# Fitting a two-helix minibinder to a spider polymerase

One arginine on a target helix did two jobs at this site: it packed against a leucine of the starting binder and formed a salt bridge with a nearby aspartate. The target was an RNA-directed DNA polymerase from Araneoidea spiders, possibly just one domain of it, and the binder had 63 residues.

Target sequence: MFLADTLSRAFPVNETVRDDPEMLNIVHTVSKHLPMIERRLAQFKKETELDPELKIVVKYIKEGWPKSYKSVDNSVKTYYKIKNNLYIQERLLFSNEKLIVPYSLRKYMLKLIHEAHFGIEKCEKRAREIMYWPGMNSDIETVVSECVICEKF

Starting binder: MRRRARRRRRRRRRRLIAARLFLAYMDKLEDFREARKSGSSDADDIRVQLEEILDAIERLQSS

All structures and outcomes described here were predictions from a structural model, and none was verified by experiment. The binder's first helix made most of the contacts, with its second helix contributing the rest. Each variant was built by mutating the best design so far and was then compared with it.

## Leu29 to Tyr

Leu29, on the binder's first helix, packed against the target's Leu112 and Ala116. Its mutation to Tyr produced a large predicted gain, and this variant became the best design so far.

The tyrosine kept both contacts, extended to the target's Glu115 and Ile120, and hydrogen-bonded to the Glu115 backbone. The ring probably covered more of this mostly nonpolar patch while placing its hydroxyl beside a polar partner.

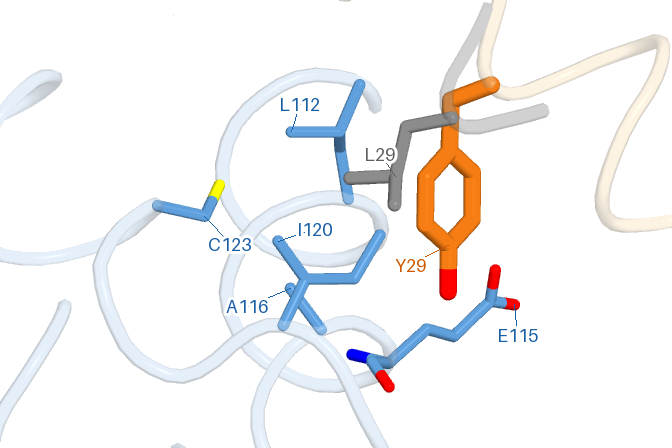
Leu29 to Tyr near target Leu112, Glu115, Ala116 and Ile120, with the old side chain gray, the new one orange and the target's residues blue. Here and below, any dashes link polar atoms that lie close in one sampled model; the text counts only contacts that most of the models share.

## Glu51 to Leu

Glu51, on the second helix, only grazed the target's Gly119 and Ile120. Changing it to Leu brought a predicted loss, and Glu stayed.

The leucine merely brushed Ile120. A hydrophobic side chain offers little unless it is buried, and this one probably remained exposed where a charged residue was better suited.

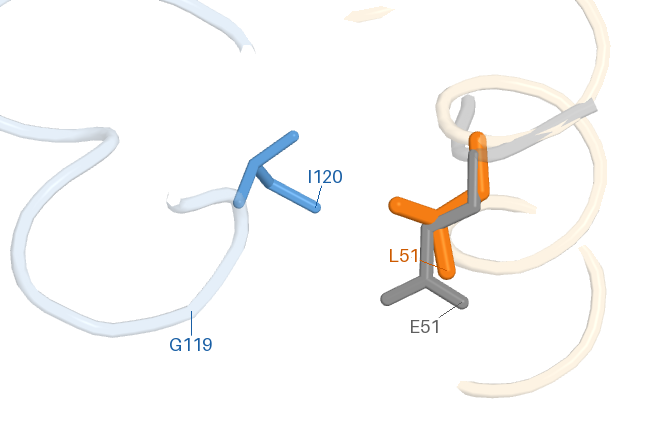
Glu51 to Leu beside target Gly119 and Ile120.

## Leu23 to Phe

Leu23, on the first helix, sat against the target's Arg40, Leu41 and Phe44. With Phe in its place there was a predicted gain, and the mutation was carried forward.

The ring retained those neighbors and also reached the target's Leu99, which the binder's Ala19 stopped touching. This hydrophobic pocket apparently had room for more than a leucine.

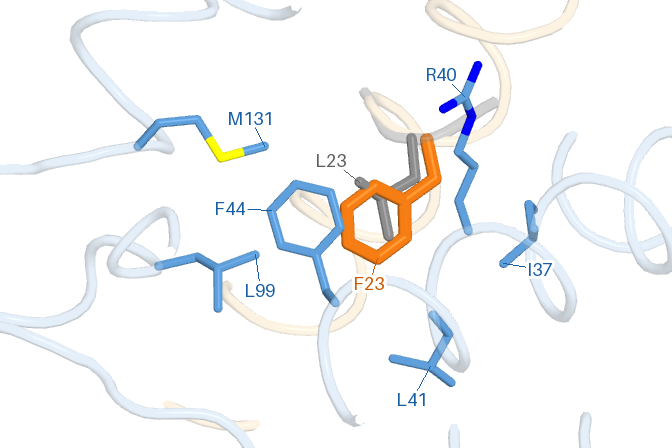
Leu23 to Phe among target Arg40, Leu41, Phe44 and Leu99.

## Leu50 to His

From the second helix, Leu50 rested on the target's Ile120. Replacing it with His caused a large predicted loss, so Leu was retained.

The histidine found no lasting contact with the target. Its polar ring was probably a poor partner for isoleucine, and the change may also have disturbed packing between the binder's helices.

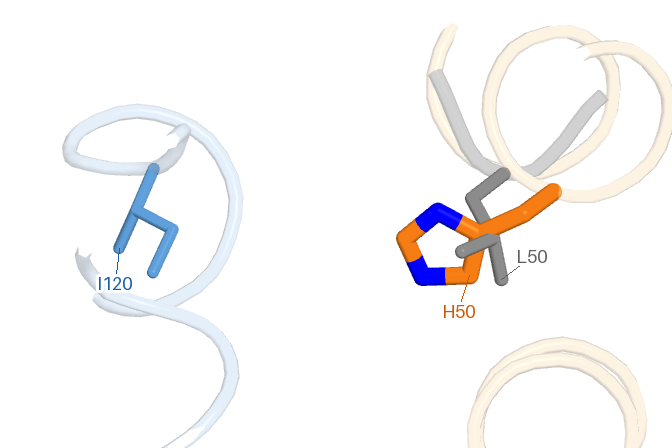
Leu50 to His next to target Ile120.

## Phe23 to Tyr

Phe23 occupied the pocket formed by the target's Arg40, Leu41, Phe44 and Leu99. The mutation to Tyr added just a hydroxyl group. A large predicted loss followed, and the design kept Phe.

The tyrosine touched the same residues plus the target's Ile37, but showed no hydrogen bond to the target. Burying a hydroxyl without a partner costs its interactions with water, which likely outweighed the extra packing.

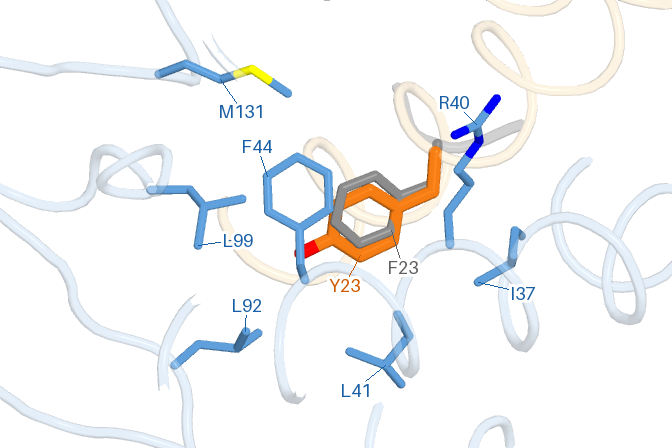
Phe23 to Tyr among target Ile37, Arg40, Leu41, Phe44 and Leu99.

## Arg15 to Tyr

Arg15, in the arginine-rich stretch of the first helix, packed on the target's Glu97 and hydrogen-bonded to the backbones of Glu97 and Glu129. Substituting Tyr gave a predicted gain and a new best design so far.

Those hydrogen bonds disappeared, and the ring lay against the target's Phe94, Asn96 and Glu97. The binder's Arg12 also gained a backbone hydrogen bond with target Gln89. The benefit may have come from removing a long, charged side chain from a crowded positive stretch, rather than from the ring itself.

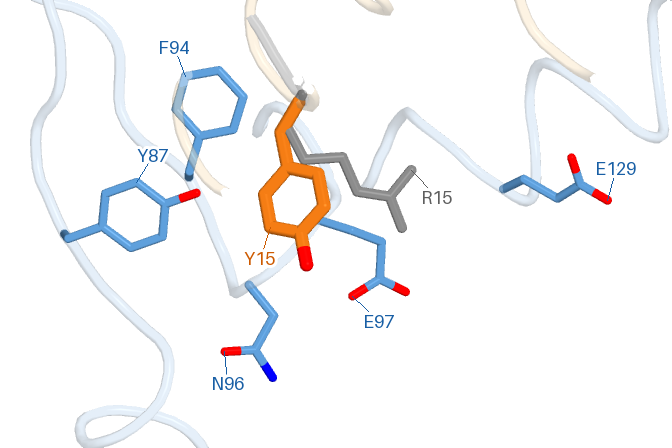
Arg15 to Tyr near target Phe94, Asn96, Glu97 and Glu129.

## Lys28 to Leu

Lys28, on the first helix, made only glancing contact with the target's His33 and Met36. Its mutation to Leu left the prediction essentially unchanged and was not adopted.

The leucine did pack on Met36, but a small contact at the edge of the interface was apparently worth little.

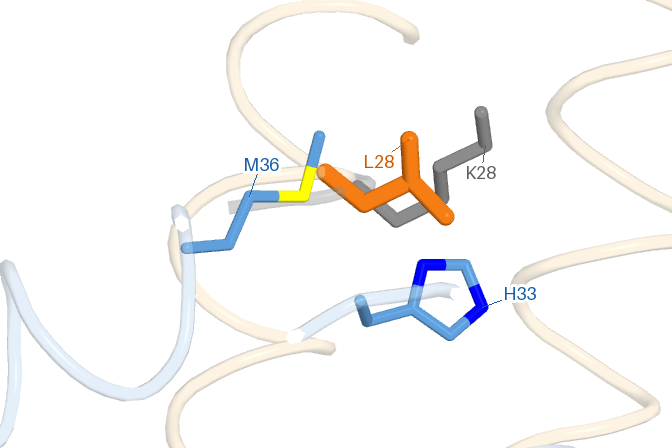
Lys28 to Leu beside target His33 and Met36.

## Glu30 to Leu

Glu30, on the first helix, both packed against the target's Tyr108 and hydrogen-bonded to it. The Leu variant showed a predicted loss and was set aside.

Leucine scarcely reached the target's Arg40 and Tyr108. It could not accept a hydrogen bond from the tyrosine hydroxyl, so it probably gave up a specific polar interaction for almost no packing.

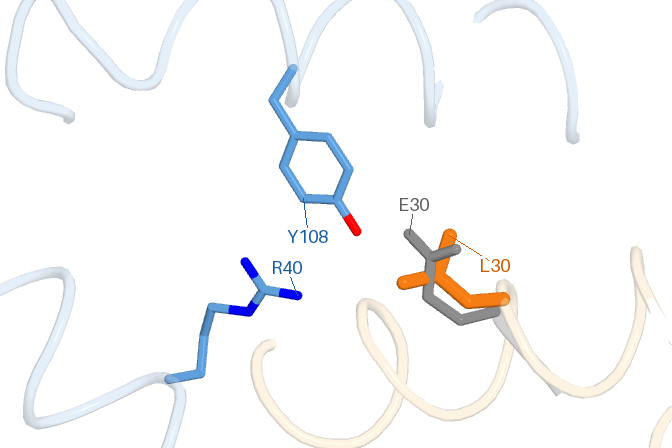
Glu30 to Leu near target Arg40 and Tyr108.

## Tyr15 to Ser

The binder's Tyr15 lay across the target's Phe94, Asn96 and Glu97. Shrinking it to Ser made no appreciable predicted difference, and Tyr remained.

Serine touched only Glu97, while the binder's Arg11 gained a salt bridge to that residue. The ring's broader contacts therefore seemed dispensable, consistent with the earlier gain having come from the removal of arginine.

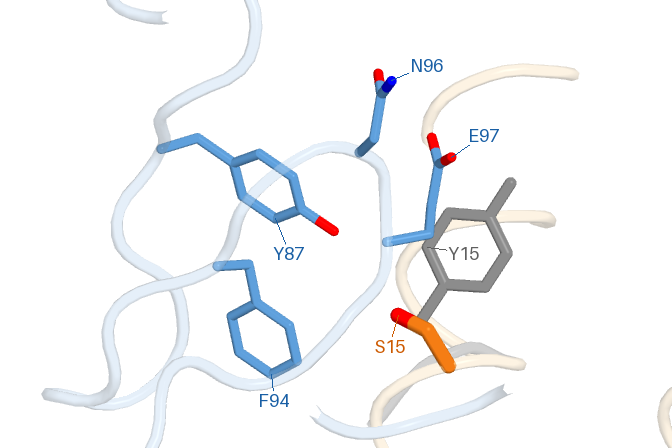
Tyr15 to Ser near target Phe94, Asn96 and Glu97.

## Leu54 to Phe

Leu54, on the second helix, packed against the target's Lys122, Cys123 and Arg126. Enlarging it to Phe led to a predicted loss, so the mutation was dropped.

The ring kept these contacts and added the target's Ile120, so the contacts alone did not explain the outcome. Leucine may simply have fitted the available space with less strain.

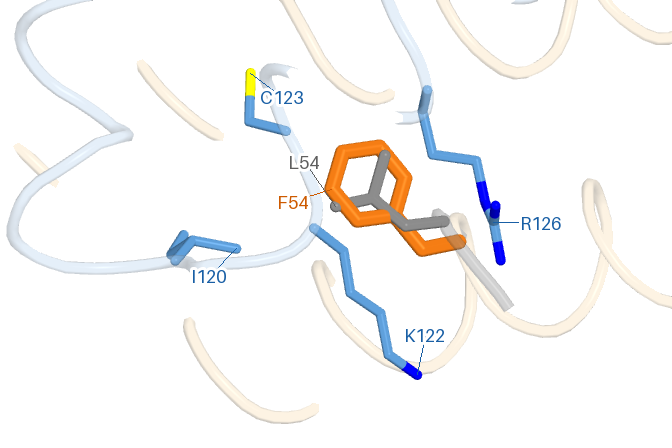
Leu54 to Phe among target Ile120, Lys122, Cys123 and Arg126.

## Arg12 to Gln

Arg12, on the first helix, packed on the target's Tyr87 and made a backbone hydrogen bond with Gln89. The outcome of changing it to Gln was a predicted loss, and Arg was kept.

Glutamine still touched Tyr87, but the hydrogen bond was gone. Arginine's longer, charged side chain may have held this part of the helix more favorably against the target's strands.

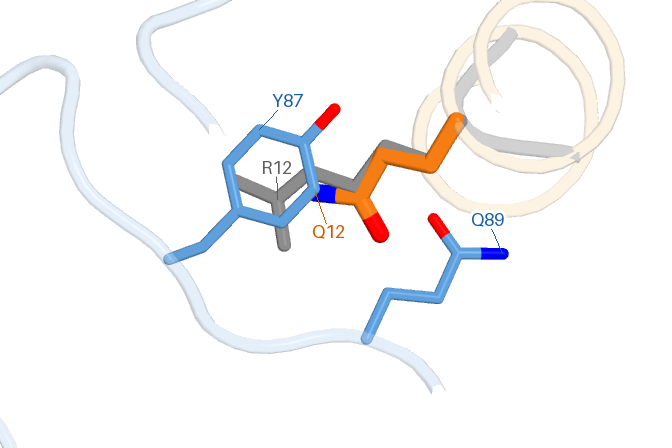
Arg12 to Gln beside target Tyr87 and Gln89.

## Tyr15 to Thr, Phe23 to Tyr, Leu54 to Asp and Gln61 to Ser

This variant combined four mutations. On the first helix, Tyr15, which touched target Phe94, Asn96 and Glu97, became Thr, and Phe23, in the pocket by target Phe44, became Tyr. On the second, Leu54, against target Lys122, Cys123 and Arg126, became Asp, and Gln61, which skimmed target Glu129 and Ile130, became Ser. Together they gave a large predicted loss, and none was kept.

Thr15 touched target Phe94 and Glu97, Tyr23 again added target Ile37, and Ser61 had no stable contact. Asp54 traded packing for salt bridges with target Lys122 and Arg126. Tyr23 was a likely contributor, having caused a large loss alone, but the other effects could not be separated.

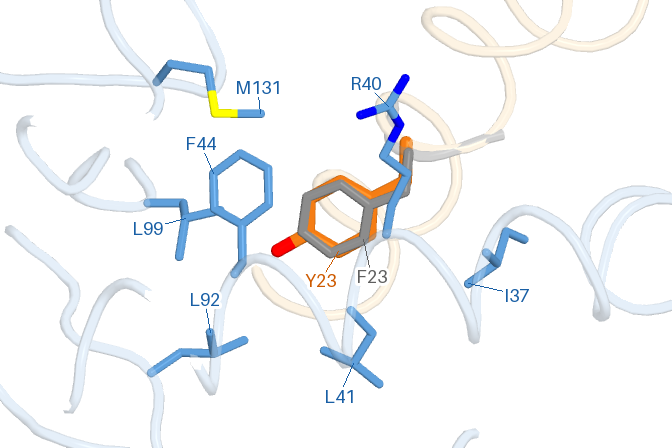
Phe23 to Tyr among target Ile37, Arg40, Leu41, Phe44 and Leu99.

## Tyr15 to Ala

Tyr15, still resting on the target's Phe94, Asn96 and Glu97, was cut back to Ala. There was neither a clear predicted gain nor a clear loss, and Tyr stayed.

Alanine maintained contact with Phe94 and Glu97. Since Tyr, Ser and Ala performed alike, size seemed unimportant here, and what they shared was the absence of arginine's charge.

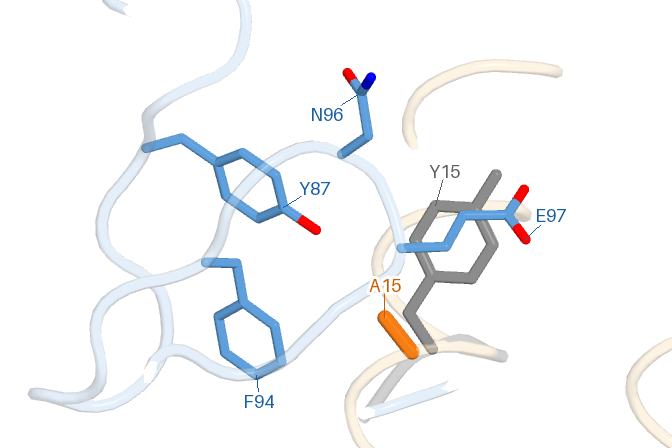
Tyr15 to Ala near target Phe94, Asn96 and Glu97.

## Arg20 to Lys

Arg20, on the first helix, packed against the target's Ala10 and Ile37 and formed a salt bridge with Glu90. The mutation to Lys was neutral in the prediction and was not carried forward.

Lysine held only the Ile37 contact. The salt bridge vanished without an evident penalty, suggesting that it had contributed little.

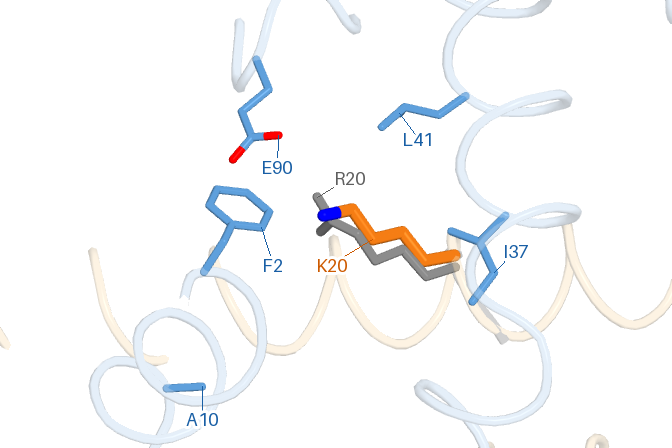
Arg20 to Lys near target Ala10, Ile37 and Glu90.

## Arg20 to Leu, Asp27 to Ser, Phe32 to Tyr and Glu58 to Gly

Three of these mutations lay on the first helix. Arg20, which contacted target Ala10, Ile37 and Glu90, became Leu. Asp27, packed on target Met36 and Arg40 and salt-bridged to Arg39 and Arg40, became Ser. Phe32, against target Ile120, became Tyr. On the second helix, Glu58, which packed and paired with target Arg126, became Gly. The combination yielded a predicted gain, and all four entered the best design so far.

Leu20 packed on target Ile37 and Leu41, while Ser27 stayed against target Met36 and hydrogen-bonded to Arg40. Tyr32 kept its contact, and Gly58 hardly reached the target. Added hydrophobic packing may have offset the lost salt bridges, but no single mutation could be credited.

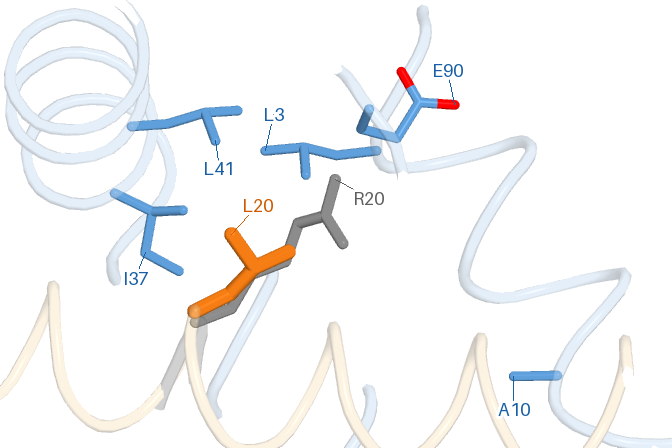
Arg20 to Leu near target Ala10, Ile37, Leu41 and Glu90.

## Ala56 to Leu

Ala56, on the second helix, lightly touched the target's Ile26 and Thr29. With Leu there, the prediction held about level, and Ala was retained.

The leucine packed on the target's Asn25, Ile26 and Thr29, but the binder's Ile53 lost contact with target His33. Packing may have been redistributed rather than improved.

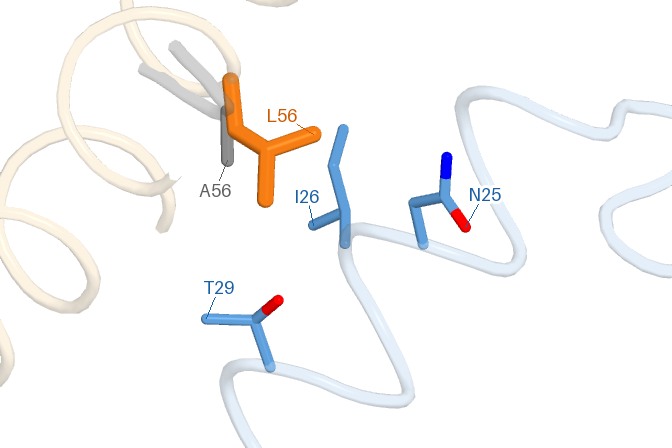
Ala56 to Leu beside target Asn25, Ile26 and Thr29.

## Tyr25 to Val

Tyr25, on the first helix, packed against the target's Leu112, Ile120 and Cys123. Mutating it to Val produced no real predicted change, and the design kept Tyr.

Valine only grazed Cys123. Nearby, the binder's Tyr29 gained a hydrogen bond to the backbone of target Ala116, so its neighbors may have compensated.

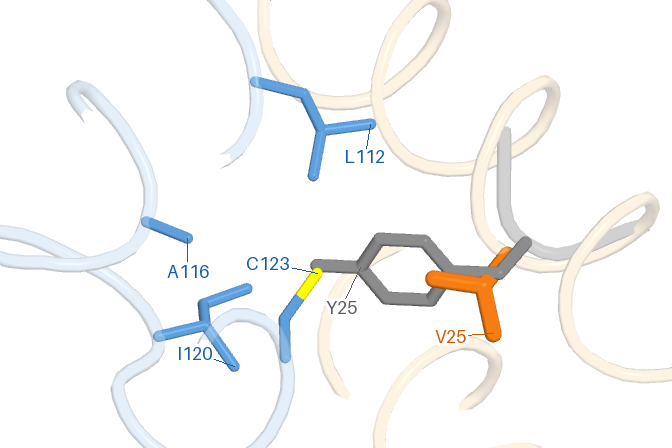
Tyr25 to Val near target Leu112, Ile120 and Cys123.

## The resulting design

The overall best design carried Arg15 to Tyr, Arg20 to Leu, Leu23 to Phe, Asp27 to Ser, Leu29 to Tyr, Phe32 to Tyr and Glu58 to Gly. It showed a large predicted gain over the start, and its interface was modelled with confidence.

Final binder: MRRRARRRRRRRRRYLIAALLFFAYMSKYEDYREARKSGSSDADDIRVQLEEILDAIGRLQSS

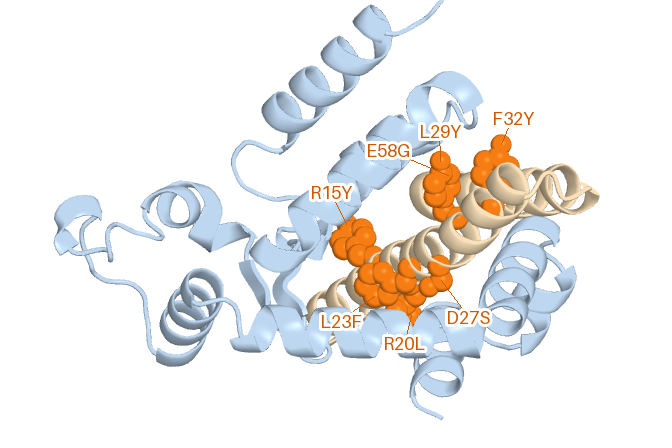
The final complex, with the target pale blue, the binder pale orange and the side chains that differ from the start as orange spheres.

## What the predictions favored for this target

The predictions favored a hydrophobic first helix with two well-matched aromatic residues. Binder position 23 did best with Phe in the pocket of target Leu41, Phe44 and Leu99. Position 29 preferred Tyr, spanning target Leu112 to Ile120 and reaching the Glu115 backbone. The binder's Phe22 and Met26 also packed extensively, although neither was varied.

On the second helix, Leu was favored at position 50, against target Ile120, and at 54, against target Cys123 and Arg126. Among polar residues, the binder's Glu30 and Arg12 were worth keeping for their contacts with target Tyr108 and with Tyr87 and Gln89, respectively. Position 15 accepted large or small uncharged residues, and positions 25, 28 and 56 tolerated the changes tried. Leu20, Ser27, Tyr32 and Gly58 were supported only as a group.

The predictions argued against a hydroxyl in the pocket at binder position 23, His at 50, Phe at 54, Arg at 15 and an exposed Leu at 51. Extra contacts were favored mainly where the side chain's shape and polarity also matched the target surface.